Target, an NTP pyrophosphohydrolase MazG-like domain-containing protein from Pasteurellaceae: MQQLIKNIEQWAENRNLINGSTPQKQMLKLMEEFGELCGGIARNNPEMIKDAIGDCFVVLVILRKQCKLDEELVYDIHCDNFQDYITSVISSLAQINESLGWDNITVECEISAVVGWLDYIAEYYNLNFQDCIAHAYDQIKDRKGKMIDGVFVKEEDL

Starting nanobody, numbered sequentially rather than by an antibody scheme: QVQLVESGGGLVQAGGSLRLSCAASRRIDNVKLNAWFRQAPGKEREFVAKIYVARGITTYGDSVKGRFTISRDNAEYLVYLQMDSLKPEDTAVYYCAAYVVDKDSGGYTRYLYWGQGTQVTVSS

A model of the two together, with the target as the first chain:
């Protein structure tokens, strides 16, 4: 897990995503990837769910680095009911967005809660959380492109 | 109104130990995270230690790792910071914090409580 996080951080630094973009733009990307996760769940599509879990995690790692949250990522969740994922994650995402730039305790806690939900959702669908992340990293590790207006644009979309 | 109160600060020789305590003015049931921070004069607030209450998972700032231990007495709602092998650079005001998430039929309400701080001074 920690090595995958380090690899994602290094990938993002090499593409100037840490200093060349903003947490606000990263939040927009996170909303997109969470929407894809919800789409996979609505369709009961394990491949879409696997892809979206990994992509959400990558976005969250980058966001943490942009916020200078250099502590070890620890995730902890107390969940009684899978069906609470939509309300709980939406609430956490709203709180992250409201706290950017001035309350890093809240940002760290709510990111940890979202990561905990990604792990729980993976387990619910009989997916391995670390495999979801490794899959996402394998898809991006050699990706080329450049920063345009604070957004990383893949070479094929230029 | 909930207040956090730190205690156990004071003057100690380098190499010594102190134990800080953090108590709430009333019982808080939905704590997700307890943390300790410190601030020396002219410096920014520095993360020291945190504990995620549900699983008891702890993390530490690099400057204190291996010397400090955060713990929580869940029955008494008390949070501790055991500080061993103290150095002059550990001199600061130490603050406890509690992050609370309440869920009810109306949704989620979040509170971040801070203590007023306790002075720790480590003499050479």
């Amino acid at each position: 897990m920690q090595q995958l996080i380090k690899n994602i951080e290094q990938w993002a630094e090499n593409r100037n995503l840490i200093n060349g973009s903003t947490p606000q733009k990263q939040m927009l990307k996170l909303m997109e990837e969470f929407g894809e996760l919800c789409g996979g769940i609505a369709r009961n599509n394990p491949e879409m769910i696997k892809d979206a879990i990994g992509d959400c995690f990558v976005v969250l790692v980058i966001l943490r680095k942009q916020c200078k949250l250099d502590e070890e990522l620890v995730y902890d969740i107390h969940c009684d009911n899978f069906q609470d994922y939509i309300t709980s994650v939406i609430s956490s995402l709203a709180q992250i967005n409201e706290s950017l730039g001035w309350d890093n305790i809240t940002v760290e806690c709510e990111i940890s809660a979202v990561v905990g939900w990604l792990d729980y959702i993976a387990e619910y669908y009989n997916l391995n959380f670390q495999d979801c992340i490794a899959h996402a990293y394998d898809q991006i590790k050699d990706r080329k492109g450049k920063m345009i207006d604070g957004v990383f644009v893949k070479e094929e979309d230029l | 109104q909930v207040q956090l109160v730190e205690s156990g600060g004071g003057l100690v020789q380098a190499g010594g130990s102190l134990r800080l305590s953090c108590a709430a003015s009333r019982r808080i049931d939905n704590v997700k995270l307890n943390a300790w921070f410190r601030q020396a004069p002219g410096k920014e607030r520095e993360f020291v230690a945190k504990i995620y209450v549900a699983r008891g998972i702890t993390t530490y700032g690099d400057s204190v790792k291996g010397r400090f231990t955060i713990s929580r007495d869940n029955a008494e709602y008390l949070v501790y910071l055991q500080m061993d092998s103290l150095k002059p650079e550990d001199t600061a005001v130490y603050y406890c914090a509690a992050y609370v998430v309440d869920k009810d039929s109306g949704g989620y309400t979040r509170y971040l409580y801070w203590g007023q701080g306790t002075q720790v001074t480590v003499s050479s």

Nothing was measured in a lab: all structures and outcomes here were computed predictions.

## Step 1: positions 52 and 103

The binder was mutated from Y to N at position 52 (CDR2) and K to H at 103 (CDR3). Y52 had touched target V74 and D76 and hydrogen-bonded to S112, while K103 formed a salt bridge with target D84.

In simulations, the variant was predicted to bind less favorably than the starting design, and it was dropped. N52 hydrogen-bonded to D76 but lost S112, H103 found no lasting partner, and binder R55 loosened its hold on D76. The lost ring and the lost charge could each have contributed.

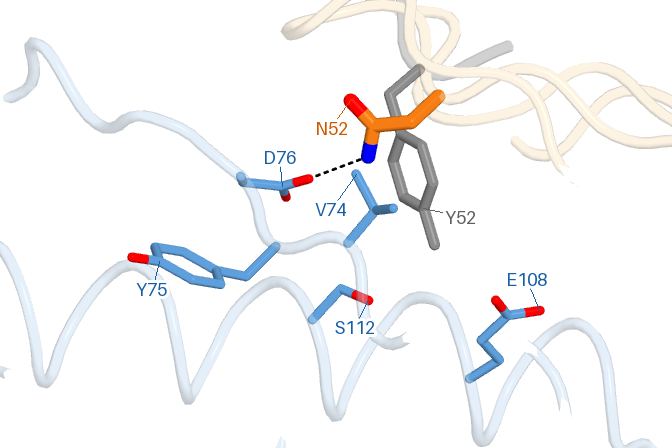
Y to N at position 52 near target V74, D76 and S112, with the old side chain gray, the new one orange and target residues blue. Each close-up shows one of several predicted models, with close polar atoms joined by dashes; the discussion ignores those that don't recur across predictions.

## Step 2: positions 55 and 112

R became I at position 55 (CDR2), and L became V at 112 (CDR3). R55 had held target D76 through a salt bridge and a backbone hydrogen bond, and L112 lay against target I105.

Edited this way, the binder was predicted to bind much less strongly. It could not be placed reliably on the target. Isoleucine cannot pair with an acid, and valine may have been too short to reach I105.

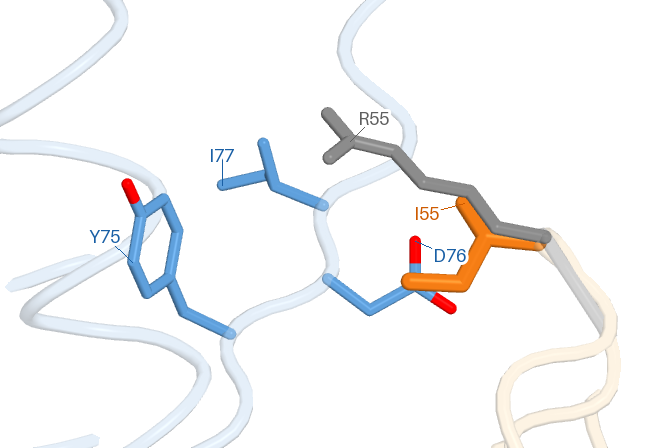
R to I at position 55, overlaid on the earlier pose near target D76.

## Step 3: positions 52 and 55

The mutations were Y to L at position 52 and R to F at 55. Both original residues had touched target D76.

Together they gave a severely compromised predicted affinity. No dependable complex emerged, perhaps because two nonpolar side chains now faced an acidic residue.

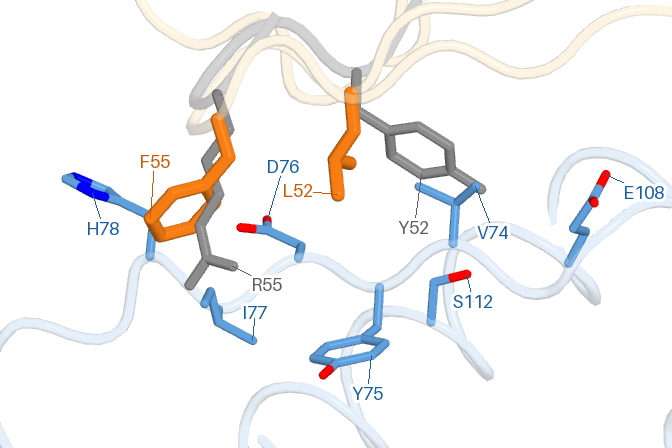
Y to L at position 52 and R to F at 55, near target V74, D76 and S112.

## Step 4: positions 55 and 99

This step changed R to A at position 55 and Y to A at 99 (CDR3). R55 had paired with target D76, while Y99 covered target T106, C109 and E110, hydrogen-bonding to the last.

Built from the starting design, the variant was modelled as by far the weaker binder. Its placement was uncertain, plausibly because two separate contact patches had been stripped at once.

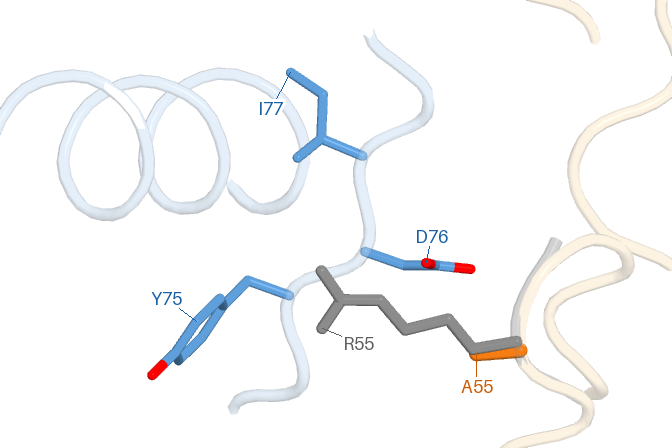
R to A at position 55, overlaid on the earlier pose beside target Y75 and D76.

## Step 5: positions 103 and 110

In CDR3, K became S at position 103 and R became K at 110. K103 had paired with target D84. R110 had formed a salt bridge with target E110, hydrogen-bonded to S91 and touched Q95.

The pair was expected to weaken binding greatly. No trustworthy binding mode appeared. Serine gave up a charge, and lysine, though positive, may have been unable to span several partners as arginine's branched tip did.

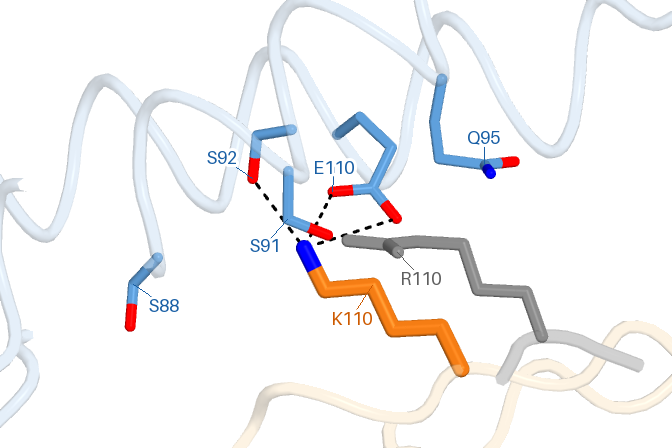
R to K at position 110, near target S91, Q95 and E110.

## Step 6: positions 52 and 108

The mutations were Y to W at position 52 and Y to F at 108 (CDR3). Y52 had contacted target V74, D76 and S112. Y108 had rested on target helix residues T87, S88 and S91, hydrogen-bonding to S88.

Adding both made predicted binding tighter, and this became the best design so far. W52 gave up D76 and the hydrogen bond to S112, but spread across V74, E108, C109 and S112. F108 kept only its contact with S88 and S91. The broader tryptophan ring was a plausible source of the gain, though it was not tested alone.

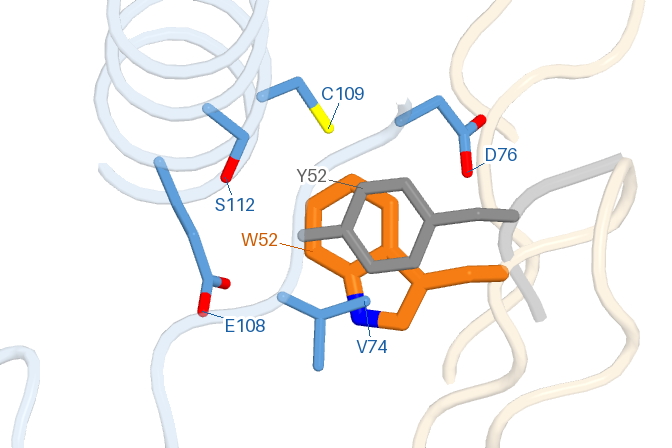
Y to W at position 52, among target V74, E108, C109 and S112.

## Step 7: positions 55 and 99

R became Y at position 55, and Y became D at 99. R55 had bound target D76 and the backbone of Y75. Y99 had touched target I105, T106 and C109 and hydrogen-bonded to E110.

The simulated variant was predicted to bind far less favorably than the best design so far. It had no reliable placement. A salt bridge was forfeited, and D99 may have been repelled by target E110.

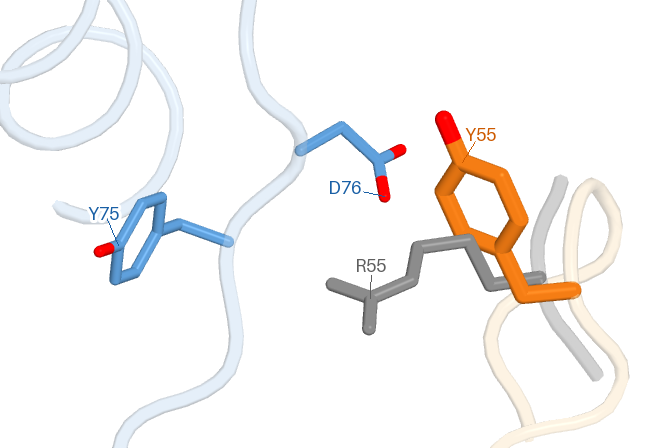
R to Y at position 55, overlaid on the earlier pose near target Y75 and D76.

## Step 8: positions 99 and 112

This step changed Y to K at position 99 and L to I at 112. Both old side chains had leaned on target I105.

So edited, the binder was predicted to hold the target much less strongly. The complex was poorly defined. Lysine offered no flat ring, and isoleucine's earlier branch may have fitted I105 badly.

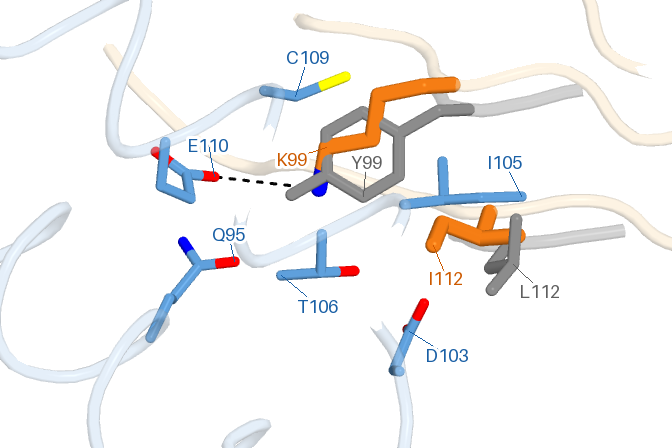
Y to K at position 99 and L to I at 112, around target I105, T106 and E110.

## Step 9: positions 54 and 99

A became G at position 54 (CDR2), and Y became F at 99. A54 had only grazed target D76, whereas Y99 lay across target I105, T106 and C109 with a hydrogen bond to E110.

These mutations sharply reduced the computed affinity. G54 made no lasting contact, F99 kept only C109, and binder R110 lost target Q95 while gaining S92. The tyrosine hydroxyl may have anchored its ring, although glycine could also have loosened CDR2.

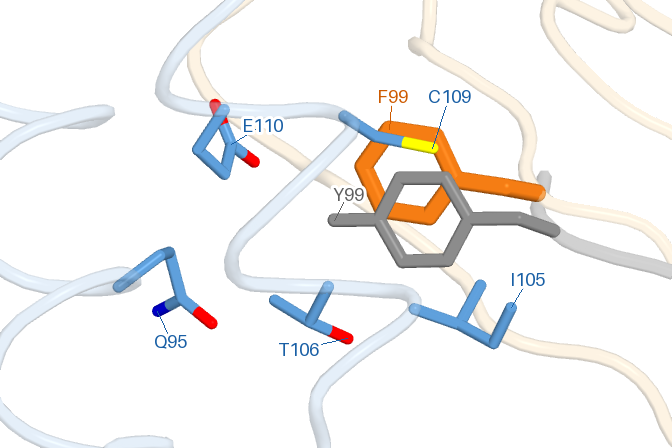
Y to F at position 99, near target I105, C109 and E110.

## Step 10: positions 97 and 112

The mutations were A to Y at position 97 (CDR3) and L to R at 112. A97 had scarcely reached target I105, which L112 contacted.

The variant was modelled as neither clearly stronger nor weaker than the best design so far, and was not kept. Y97 met I105, while R112 formed a salt bridge with target D103 and hydrogen bonds to Q95 and T106. Binder Y99, F108 and R110 each lost contact, which may have cancelled those gains.

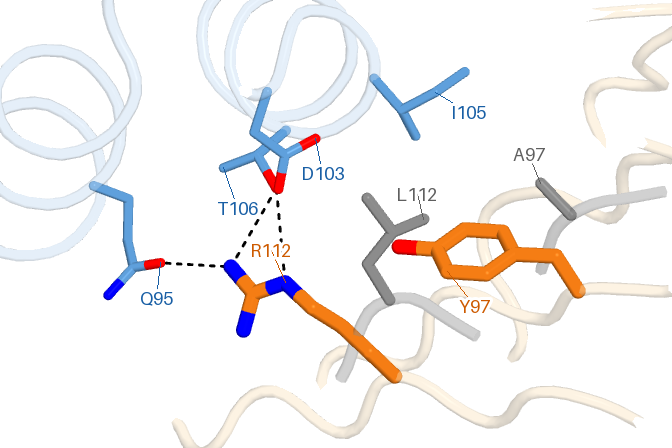
A to Y at position 97 and L to R at 112, near target Q95, D103, I105 and T106.

## Step 11: positions 52 and 57

In CDR2, W became F at position 52 and I became V at 57. W52 had spanned target V74, E108, C109 and S112, and I57 also touched V74.

The changes were expected to weaken binding substantially. V57 still reached V74, but F52 traded E108 and C109 for D76, resembling the original tyrosine without its hydrogen bond. This fitted a preference for the larger ring, though the contacts did not explain so large a drop.

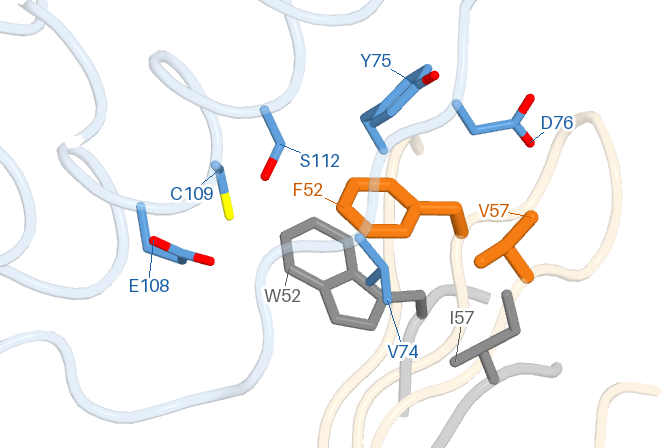
W to F at position 52 and I to V at 57, near target V74, D76, E108 and C109.

## Step 12: positions 54 and 110

A became K at position 54, and R became Y at 110. A54 had sat at the edge of target D76, while R110 linked target S91, Q95 and E110.

Adding these made modelled binding much weaker. The binder had no convincing position on the target. Any attraction between K54 and D76 apparently could not offset losing the arginine's network.

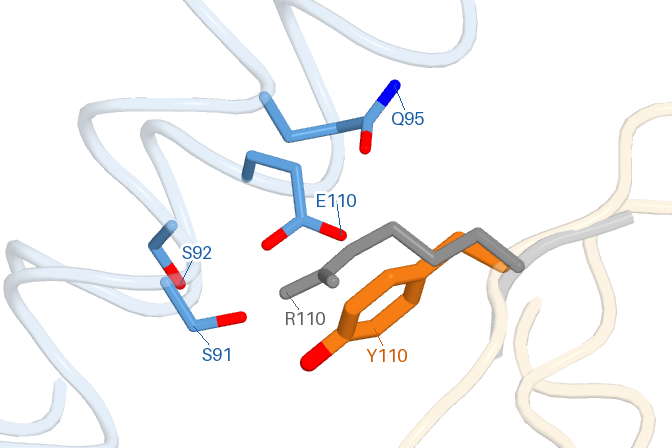
R to Y at position 110, overlaid on the earlier pose near target S91, Q95 and E110.

## Step 13: positions 99 and 110

This step changed Y to R at position 99 and R to D at 110. Both old residues had bonded to target E110.

In simulations, the variant's predicted binding was far less favorable than that of the best design so far. It docked differently, with R99 touching only target I105 and D110 lacking a stable partner. An acid facing target E110 probably disfavored the original arrangement.

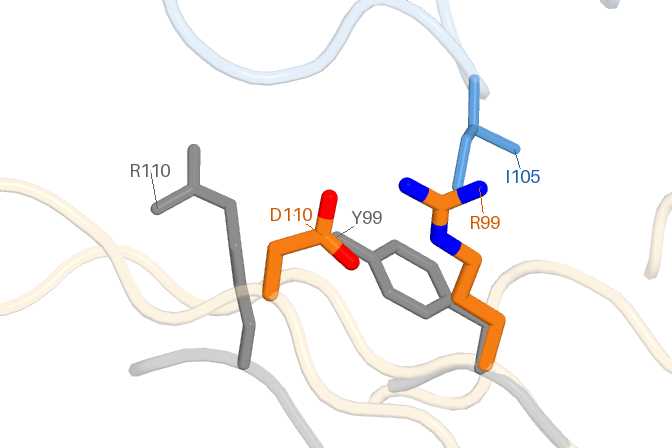
Y to R at position 99 and R to D at 110 near target I105, with the old binder overlaid on the new pose.

## Step 14: positions 105 and 108

In CDR3, S became G at position 105 and F became W at 108. S105 had had no persistent target contact, and F108 rested on target S88 and S91.

With these mutations, the binder was predicted to bind much less strongly. G105 remained unengaged, W108 contacted target W102 instead of the serines, and binder R110 lost some contact with target E110. Tryptophan may have been too bulky there, or glycine may have made the loop too flexible.

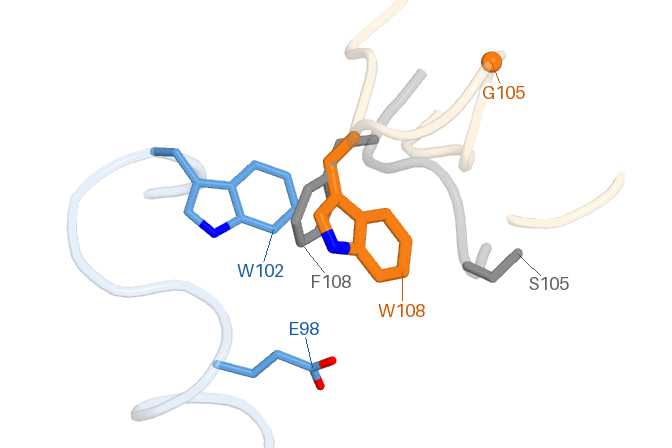
S to G at position 105 and F to W at 108 near target E98 and W102, with the old binder overlaid on the new pose.

## Step 15: positions 59 and 99

T became N at position 59 (CDR2), and Y became I at 99. T59 had just brushed target E71, while Y99 engaged target I105, T106, C109 and E110.

Introduced together, they badly compromised predicted affinity. The binder sat differently, with N59 against target V74 and I99 touching only I105. As in other variants lacking Y99, the missing ring and hydroxyl were a likely cause.

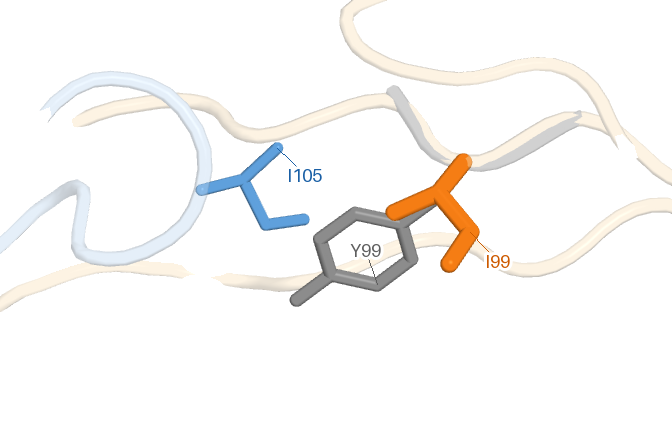
Y to I at position 99 near target I105, with the old binder overlaid on the new pose.

## Step 16: positions 59 and 108

The mutations were T to N at position 59 and F to Y at 108. T59 had made marginal contact with target E71, and F108 lay on target S88 and S91.

Built from the best design so far, this variant was predicted to be the stronger binder, and both mutations were carried forward. N59 settled against E71, Y108 restored the hydrogen bond to S88, and binder Y99 regained closer contact with target E110. A hydroxyl plausibly suited the serine-lined surface, but either mutation could have helped.

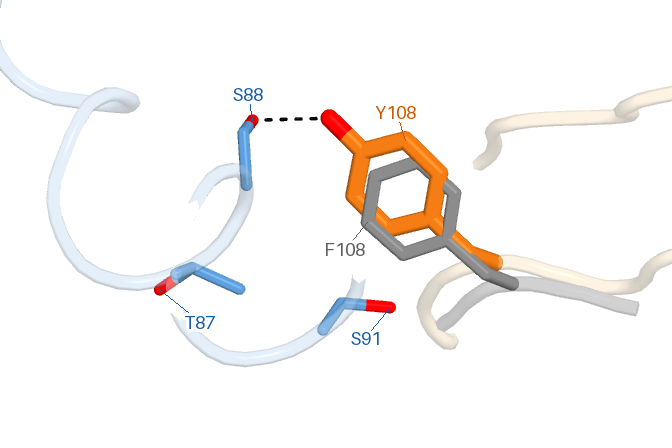
F to Y at position 108, beside target T87, S88 and S91.

## Step 17: positions 50 and 112

K became Y at position 50 (CDR2), and L became I at 112. K50 had formed salt bridges with target E71 and E108, and L112 touched target I105.

The pair was expected to weaken binding severely. No credible complex was obtained. Leaving two acids without their positive partner was a likely cost, though I112 had also appeared in another much weaker prediction.

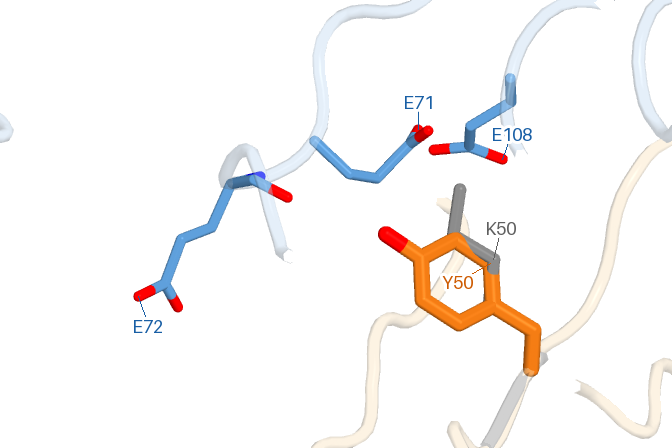
K to Y at position 50, overlaid on the earlier pose near target E71 and E108.

## Step 18: positions 97 and 110

A became Y at position 97, and R became N at 110. A97 had hardly touched target I105, while R110 engaged target S91, Q95 and E110.

Adding these made predicted binding weaker, and they were dropped. The binder shifted, with Y97 meeting I105 and hydrogen-bonding to target T106. N110 hydrogen-bonded to target E110 but lost the salt bridge, S91 and Q95, and binder F47 lost target E71. The shorter, neutral side chain probably could not replace arginine.

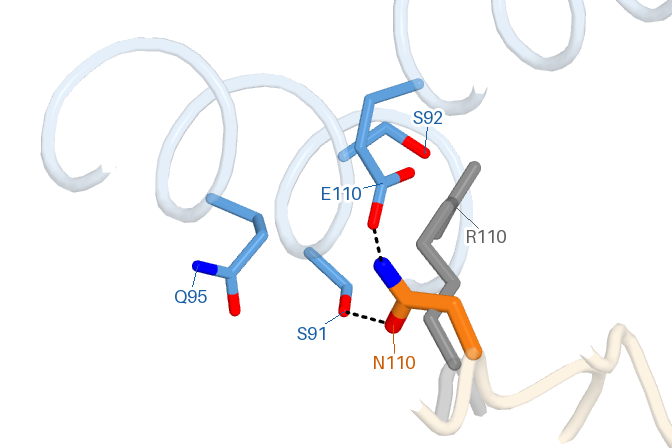
R to N at position 110 near target S91, Q95 and E110, with the old binder overlaid on the new pose.

## The resulting design

The best design overall came from step 16: QVQLVESGGGLVQAGGSLRLSCAASRRIDNVKLNAWFRQAPGKEREFVAKIWVARGITNYGDSVKGRFTISRDNAEYLVYLQMDSLKPEDTAVYYCAAYVVDKDSGGYTRYLYWGQGTQVTVSS

It differed from the start only by Y to W at position 52 and T to N at 59, since position 108 had returned to tyrosine. It had a confidently modelled interface and was predicted to bind far better than the start.

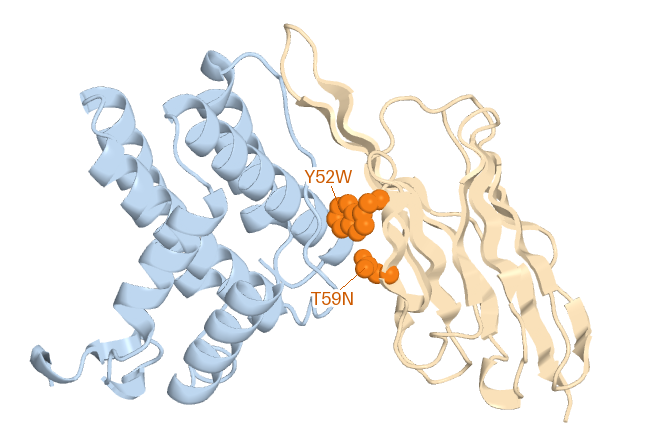
The whole final complex, with the target pale blue, the binder pale orange and side chains that differ from the start as orange spheres.

## What the predictions favored

Because mutations came in pairs, these preferences were inferences. The predictions favored positive binder residues opposite the target's acids: K50 at E71 and E108, K103 at D84, and R110 at E110, where arginine also reached S91 and Q95. R55 beside target Y75 and D76 also appeared worth keeping, although it ended with only a hydrogen bond to the Y75 backbone.

They also favored particular rings on the binder: tryptophan at 52 across target V74, E108, C109 and S112, tyrosine at 99 over I105, T106, C109 and E110, and probably tyrosine at 108 against S88 and S91. Binder F37, L112 and W114 gave target I105 nonpolar cover, and N59 suited the edge beside target E71.

The changes to avoid were replacing Y99, even with phenylalanine, replacing R110, even with lysine, and removing the charges at 50, 55 or 103. Smaller residues at 52, tryptophan at 108, and valine or isoleucine at 112 likewise appeared only in designs predicted to bind worse.